# Minibinder design review: a Bacteroidota cupin domain-containing protein

Target sequence: MISKKIIYGCEGRGDAGIPYLTRYTLIQRKTWQLCLHVFHRSDHPDFHDHPWNFWTLVLWRGYIERLPGGKSRRIWPGMLLYRPATHAHWVQLHPIYDRNTQDRAKIGKRLGERTAVTLCLMGRRRRVWGFFTEGSWVTWYNYFIKKGCL

Starting binder: QEEMEELRKLIKLVKEFVNSNENDLEFELKSDDGIIRAKVKKKNGKIRIRVEDDNGETRILTGDLSKTSLEEFVAEAFSLFFGDGFAI

Predicted structure:
């Protein structure tokens, strides 16, 4: 049975009440799951790792994968990617700019982000994941406690 | 967001238990993967949480009640079952 979960932002991150991700769990098993992800907004720009190894198939629009060391990769629709649980990144959606305004000060103004859709196959949970902030790794729960989200 | 709210409720439940005269707390949670069973004990100024799923996966944590942040302690104990929605 397909289930749906909407992930929202939180007040401590300045995005409370705004959908961040919609996850449709298409298949759920003890050691793996297949999900459809609808990204509504970019990740917060703190790099994070993952609790499982995963495959991602990009179905719609794609995104920019930001990587430690100032690196990035453009991820296009149709690409199939594998990432180990230790892979650190944040996902940046492609920006929407104001190209139609007659106001010269608003040319190139950022209006929003383009929704992306992926199909994600996740393995079993192998580790506790977290965020890389200010030169250290912090578990996801301590990160969210510090942000006032938990 | 529902995962965060569920975890907040668990933190509140354990805080209320710590402040009570009871020395044992047992409860079950229903998850998408089955039932999660939790046992919480306090004795001699210490708190112990045992969390177990239907597959026998178990997390056991012990903390000193005078030194431990209950928010962090409970979150760590249940970390195997929450938070994956933000790891993408």

All structures and binding outcomes here are computed predictions, not laboratory measurements.

## The binder's tail and the adjoining helix

The first design swaps binder alanine 87 to tyrosine, where alanine rests against the target's Pro51 and Trp129. I'd call this neutral for predicted binding, so alanine stays. Tyrosine hydrogen-bonds to target Arg13 and reaches Tyr20, His48 and Phe144, among others, but the broader contact brings no clear benefit.

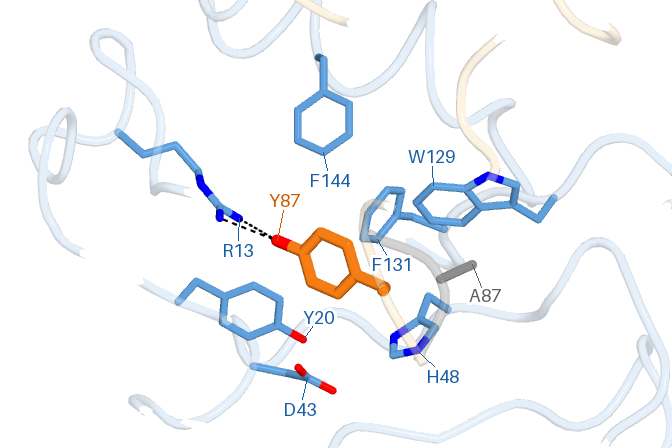
Alanine 87 to tyrosine, with the old side chain gray, the new one orange, and target residues including Arg13, Tyr20 and Trp129 blue. Throughout, dashed lines are the polar contacts of just the one model drawn; the description keeps to bonds found in a majority of the models.

Serine 79 to tyrosine changes a residue of the binder's second helix that lies against target Trp140 and Tyr141. Here's the takeaway: predicted binding deteriorates sharply, and serine stays. The binder cannot be placed reliably, perhaps because the ring has no room.

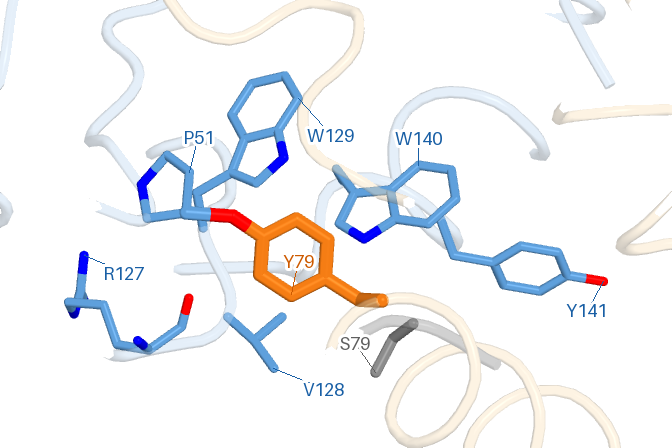
Serine 79 to tyrosine, with target Val128, Trp140 and Tyr141.

Glycine 83 to methionine adds a side chain where the binder's tail only grazes target Trp129 and Trp140. Basically, the swap pushes modelled binding upward, and it is carried forward. Methionine settles against target Trp140 and Phe144, probably covering hydrophobic surface that glycine leaves open.

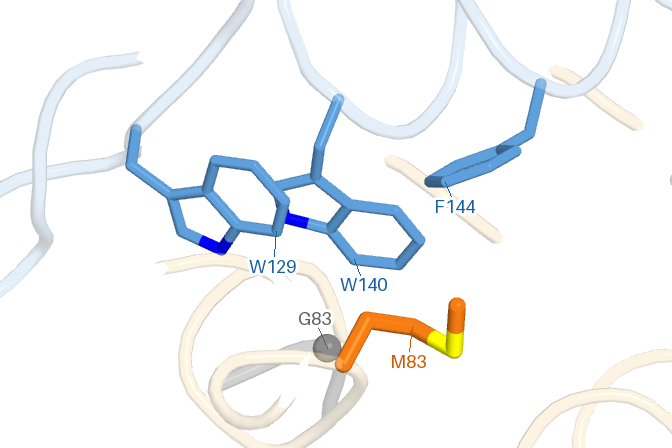
Glycine 83 to methionine, with target Trp129, Trp140 and Phe144.

Isoleucine 88 to leucine alters the binder's terminal residue, which touches target Leu21, His37 and Phe39 and hydrogen-bonds through its backbone to His48 and His89. Compared with the best design so far, it is predicted to preserve affinity, and isoleucine stays. Leucine keeps those contacts and adds target Trp52, suggesting that either shape fits.

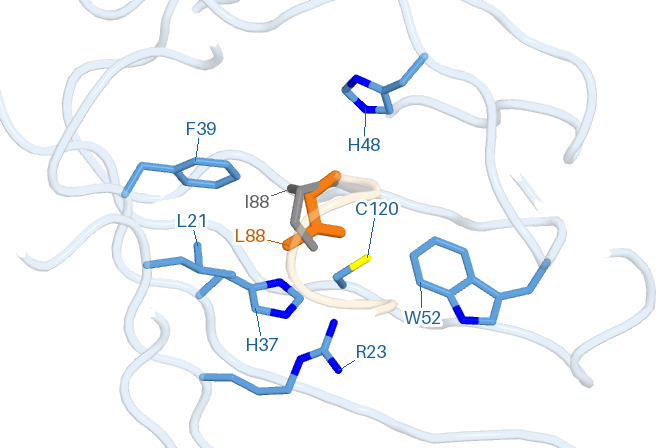
Isoleucine 88 to leucine, with target Leu21, His37, Phe39 and Trp52.

The next design pairs aspartate 84 to glutamate with alanine 87 to tryptophan. Aspartate forms salt bridges with target Arg23 and Arg125 and hydrogen-bonds to Trp52, while alanine touches target His50 and Trp129. I'd call the pair a heavy loser for predicted binding, and both are dropped. Glutamate keeps the Arg125 bridge but loses the Arg23 bridge and Trp52 contact, while tryptophan reaches target Tyr20, His48 and Phe144. Disturbed charge pairing or added bulk could be responsible.

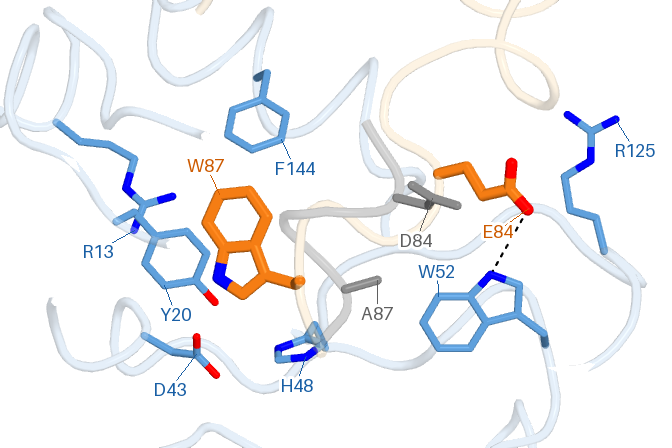
Aspartate 84 to glutamate and alanine 87 to tryptophan, with target Tyr20, His48, Trp52 and Arg125.

## Around the target's C-terminus

Arginine 8 to methionine replaces a side chain in the binder's first helix that hydrogen-bonds to the backbone of target Cys149. The takeaway is that computed binding deteriorates badly, so arginine stays. Methionine touches target Leu150, but that apparently cannot replace the hydrogen bond or positive charge.

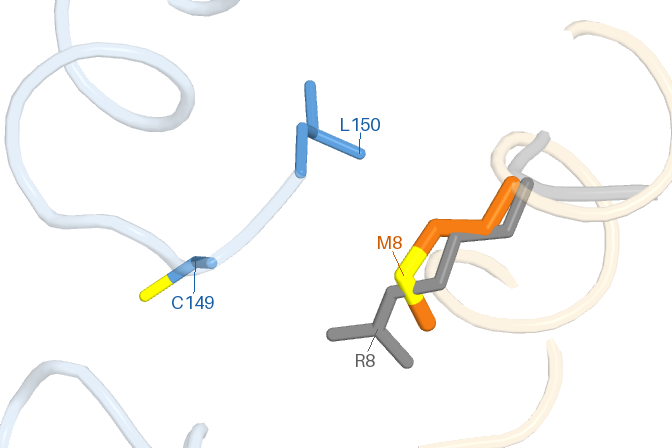
Arginine 8 to methionine, with target Cys149 and Leu150.

Glutamate 71 to lysine reverses a charge on the binder's second helix, where glutamate just brushes target Ile145. Basically, this pushes predicted binding upward, and lysine is kept. It lies along target Ile145 and Leu150 and hydrogen-bonds to the latter's backbone. Leu150 ends the modelled chain, so a positive charge plausibly suits its terminal carboxylate.

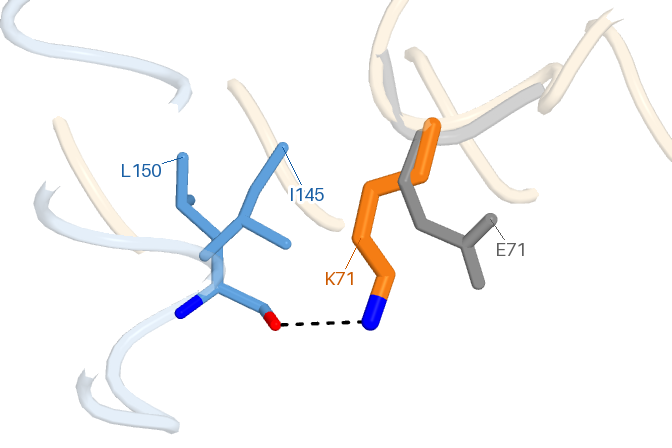
Glutamate 71 to lysine, with target Ile145 and Leu150.

## The target's aromatic surfaces

Alanine 87 to leucine enlarges a binder residue that touches target His50 and Trp129, with a backbone hydrogen bond to His50. Against the best design so far, it is predicted to reduce affinity and is dropped. Leucine adds target His48, Pro51 and Trp52, and its backbone bond moves to Arg23. Since tyrosine is tolerated here, branched shape may matter more than size, though the contacts do not settle this.

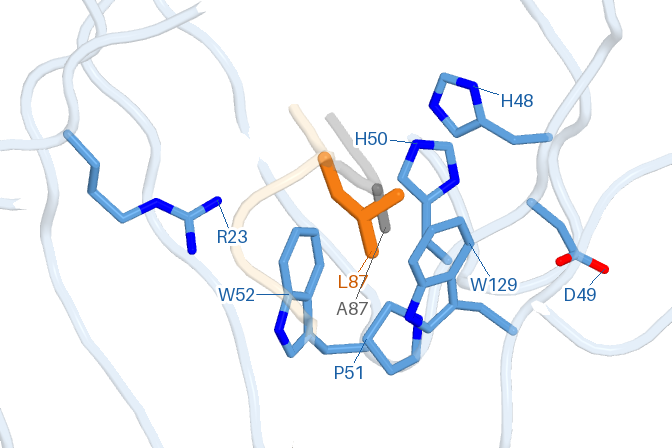
Alanine 87 to leucine, with target Arg23, His50, Trp52 and Trp129.

Alanine 75 to tryptophan changes a point where the binder's second helix meets target Tyr141. I'd call it a major loser for modelled binding, so alanine stays. No dependable arrangement of the complex emerges. The helix probably sits too close to admit so large a ring.

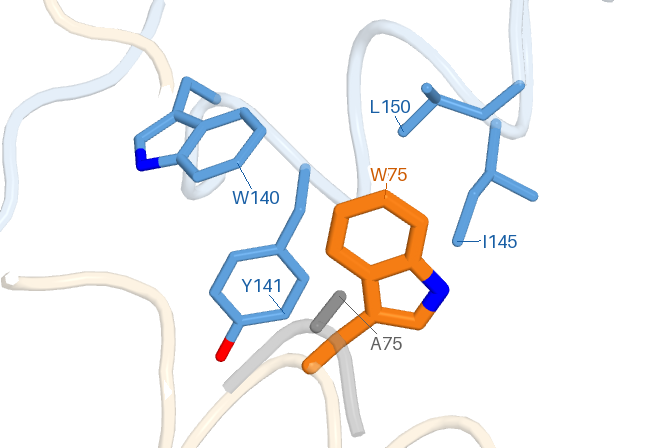
Alanine 75 to tryptophan, with target Trp140, Tyr141 and Ile145.

Serine 79 to isoleucine replaces a binder residue that now touches target Val128, Trp140 and Tyr141, with a backbone hydrogen bond to Trp140. Here's the takeaway: expected binding deteriorates steeply, and serine remains. As with tyrosine, the binder's placement is uncertain, suggesting that this site needs a small residue.

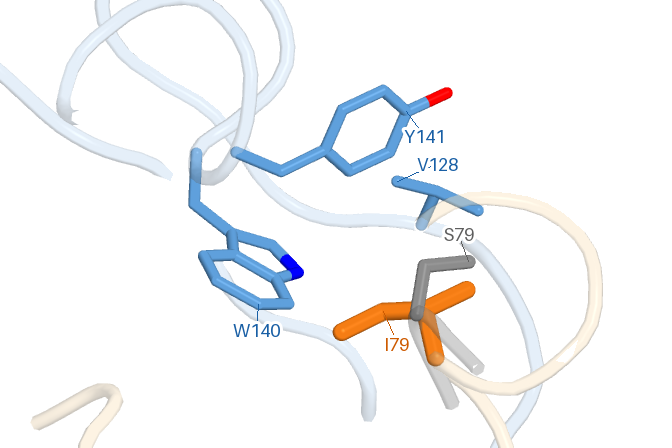
Serine 79 to isoleucine, with target Val128, Trp140 and Tyr141.

Methionine 83 to tryptophan alters the binder's contact with target Trp140 and Phe144. In short, it pushes predicted binding downward, so methionine stays. Tryptophan keeps Trp140 but loses Phe144, and binder Ser79 and Leu80 lose their backbone hydrogen bonds to the target. A flexible chain seems to fit better than a broad, rigid ring.

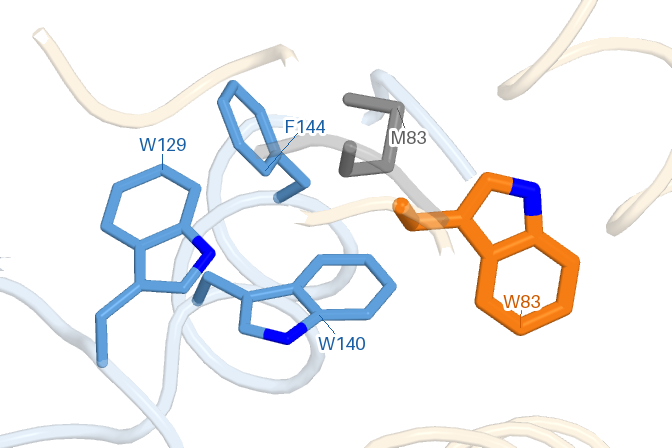
Methionine 83 to tryptophan, with target Trp129, Trp140 and Phe144.

## The target's N-terminal strand and C-terminal helix

Arginine 8 to glutamate comes together with phenylalanine 86 to tyrosine. The binder's arginine bonds to the backbone of target Cys149, and its phenylalanine nestles among target Ile7, Tyr20, Trp129 and Phe144. Compared with the best design so far, the pair is predicted to reduce affinity, and neither is kept. Glutamate scarcely reaches the target, while tyrosine retains the ring contacts and hydrogen-bonds to the backbone of target Tyr8. Losing arginine is a plausible cause, though this design does not isolate it.

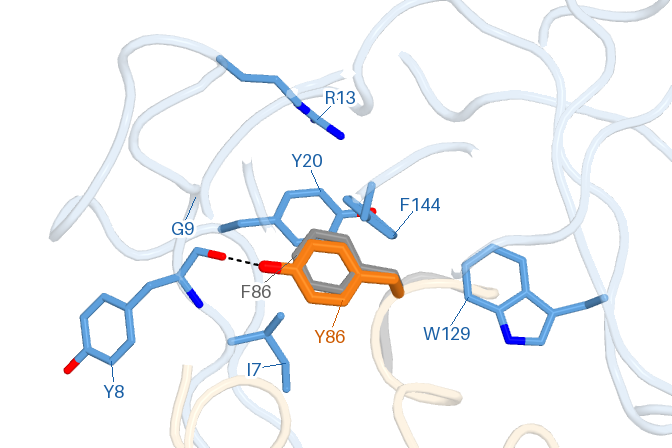
Phenylalanine 86 to tyrosine, with target Ile7, Tyr8, Tyr20 and Trp129.

Phenylalanine 82 to tyrosine adds a hydroxyl to a binder ring resting on target Trp140. I'd call it neutral for computed binding, and phenylalanine stays. The same contact persists, and the hydroxyl appears to find no partner on the target.

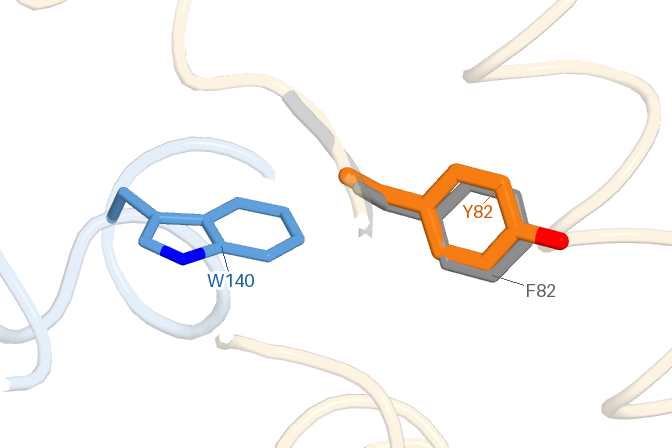
Phenylalanine 82 to tyrosine, with target Trp140.

Another design combines glutamine 1 to asparagine with leucine 80 to proline. Glutamine skims target Tyr8 and Gly9, while leucine touches target Arg127 and Val128 and makes a backbone hydrogen bond to Arg125. The takeaway: predicted binding improves, and both swaps are carried forward. Asparagine lies against Tyr8 and hydrogen-bonds to its backbone. Proline keeps the Arg125 bond and now leans on that residue. Either a better-anchored N-terminus or a reshaped helix end could explain the gain.

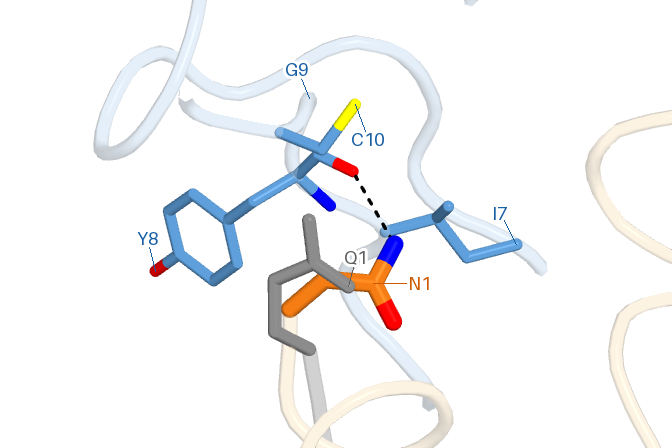
Glutamine 1 to asparagine, with target Ile7, Tyr8, Gly9 and Cys10.

Phenylalanine 86 to tyrosine now comes alone, the binder's original ring still touching target Ile7, Tyr20, Trp129 and Phe144. Basically, it moves modelled binding neither way, so phenylalanine stays. Tyrosine gains the backbone bond to target Tyr8 but loses Tyr20, possibly an even trade. This points to glutamate 8 as the liability in the earlier pair.

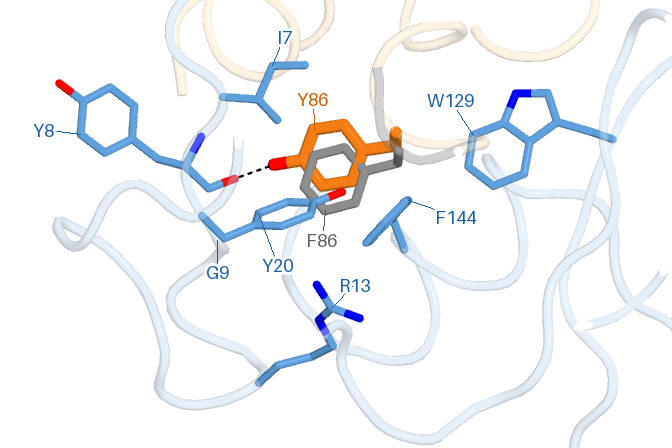
Phenylalanine 86 to tyrosine, with target Tyr8, Tyr20, Trp129 and Phe144.

Lysine 71 to phenylalanine replaces the binder side chain that touches target Ile145 and hydrogen-bonds to Leu150. Relative to the best design so far, it is predicted to reduce affinity greatly, and lysine stays. The ring loses those contacts and only grazes target Tyr141, while binder Glu72 and Ser79 also give up contacts. The site seems to need a positive hydrogen-bond donor, which neither phenylalanine nor glutamate supplies.

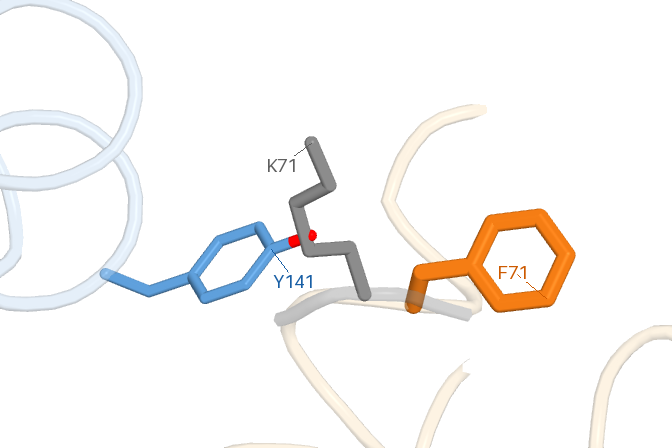
Lysine 71 to phenylalanine, with target Tyr141 and the old binder overlaid on the new pose.

## The whole interface

The best design overall carries glycine 83 to methionine, glutamate 71 to lysine, glutamine 1 to asparagine and leucine 80 to proline. It is predicted to bind far better than the start, and its interface is modelled with confidence.

Final binder: NEEMEELRKLIKLVKEFVNSNENDLEFELKSDDGIIRAKVKKKNGKIRIRVEDDNGETRILTGDLSKTSLKEFVAEAFSPFFMDGFAI

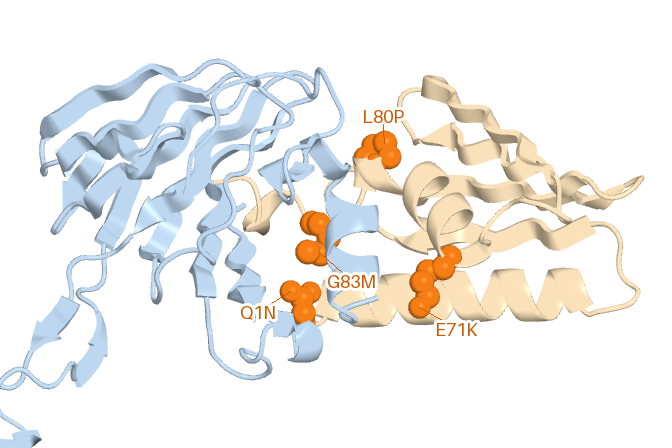
The final complex, with the target pale blue, the binder pale orange, and side chains that differ from the start as orange spheres.

The predictions favor positive hydrogen-bond donors at binder positions 8 and 71, facing target Cys149 and Leu150, over acidic or hydrophobic residues. Against target Trp140 and Tyr141, they favor small residues at binder positions 75 and 79, where added bulk is very costly. At binder position 83, flexible, hydrophobic methionine spans target Trp140 and Phe144 and outperforms both glycine and tryptophan. Binder Asn1 and Pro80 are supported only as a pair.

In the binder's tail, the predictions support keeping aromatic rings at 82 and 86 and an aliphatic residue at 88, where conservative swaps change little. They also favor leaving Asp84 and Ala87 alone and avoiding leucine at 87 or the Glu84 and Trp87 combination. Larger residues at 87 touch more of the target, yet none of those designs improves predicted binding.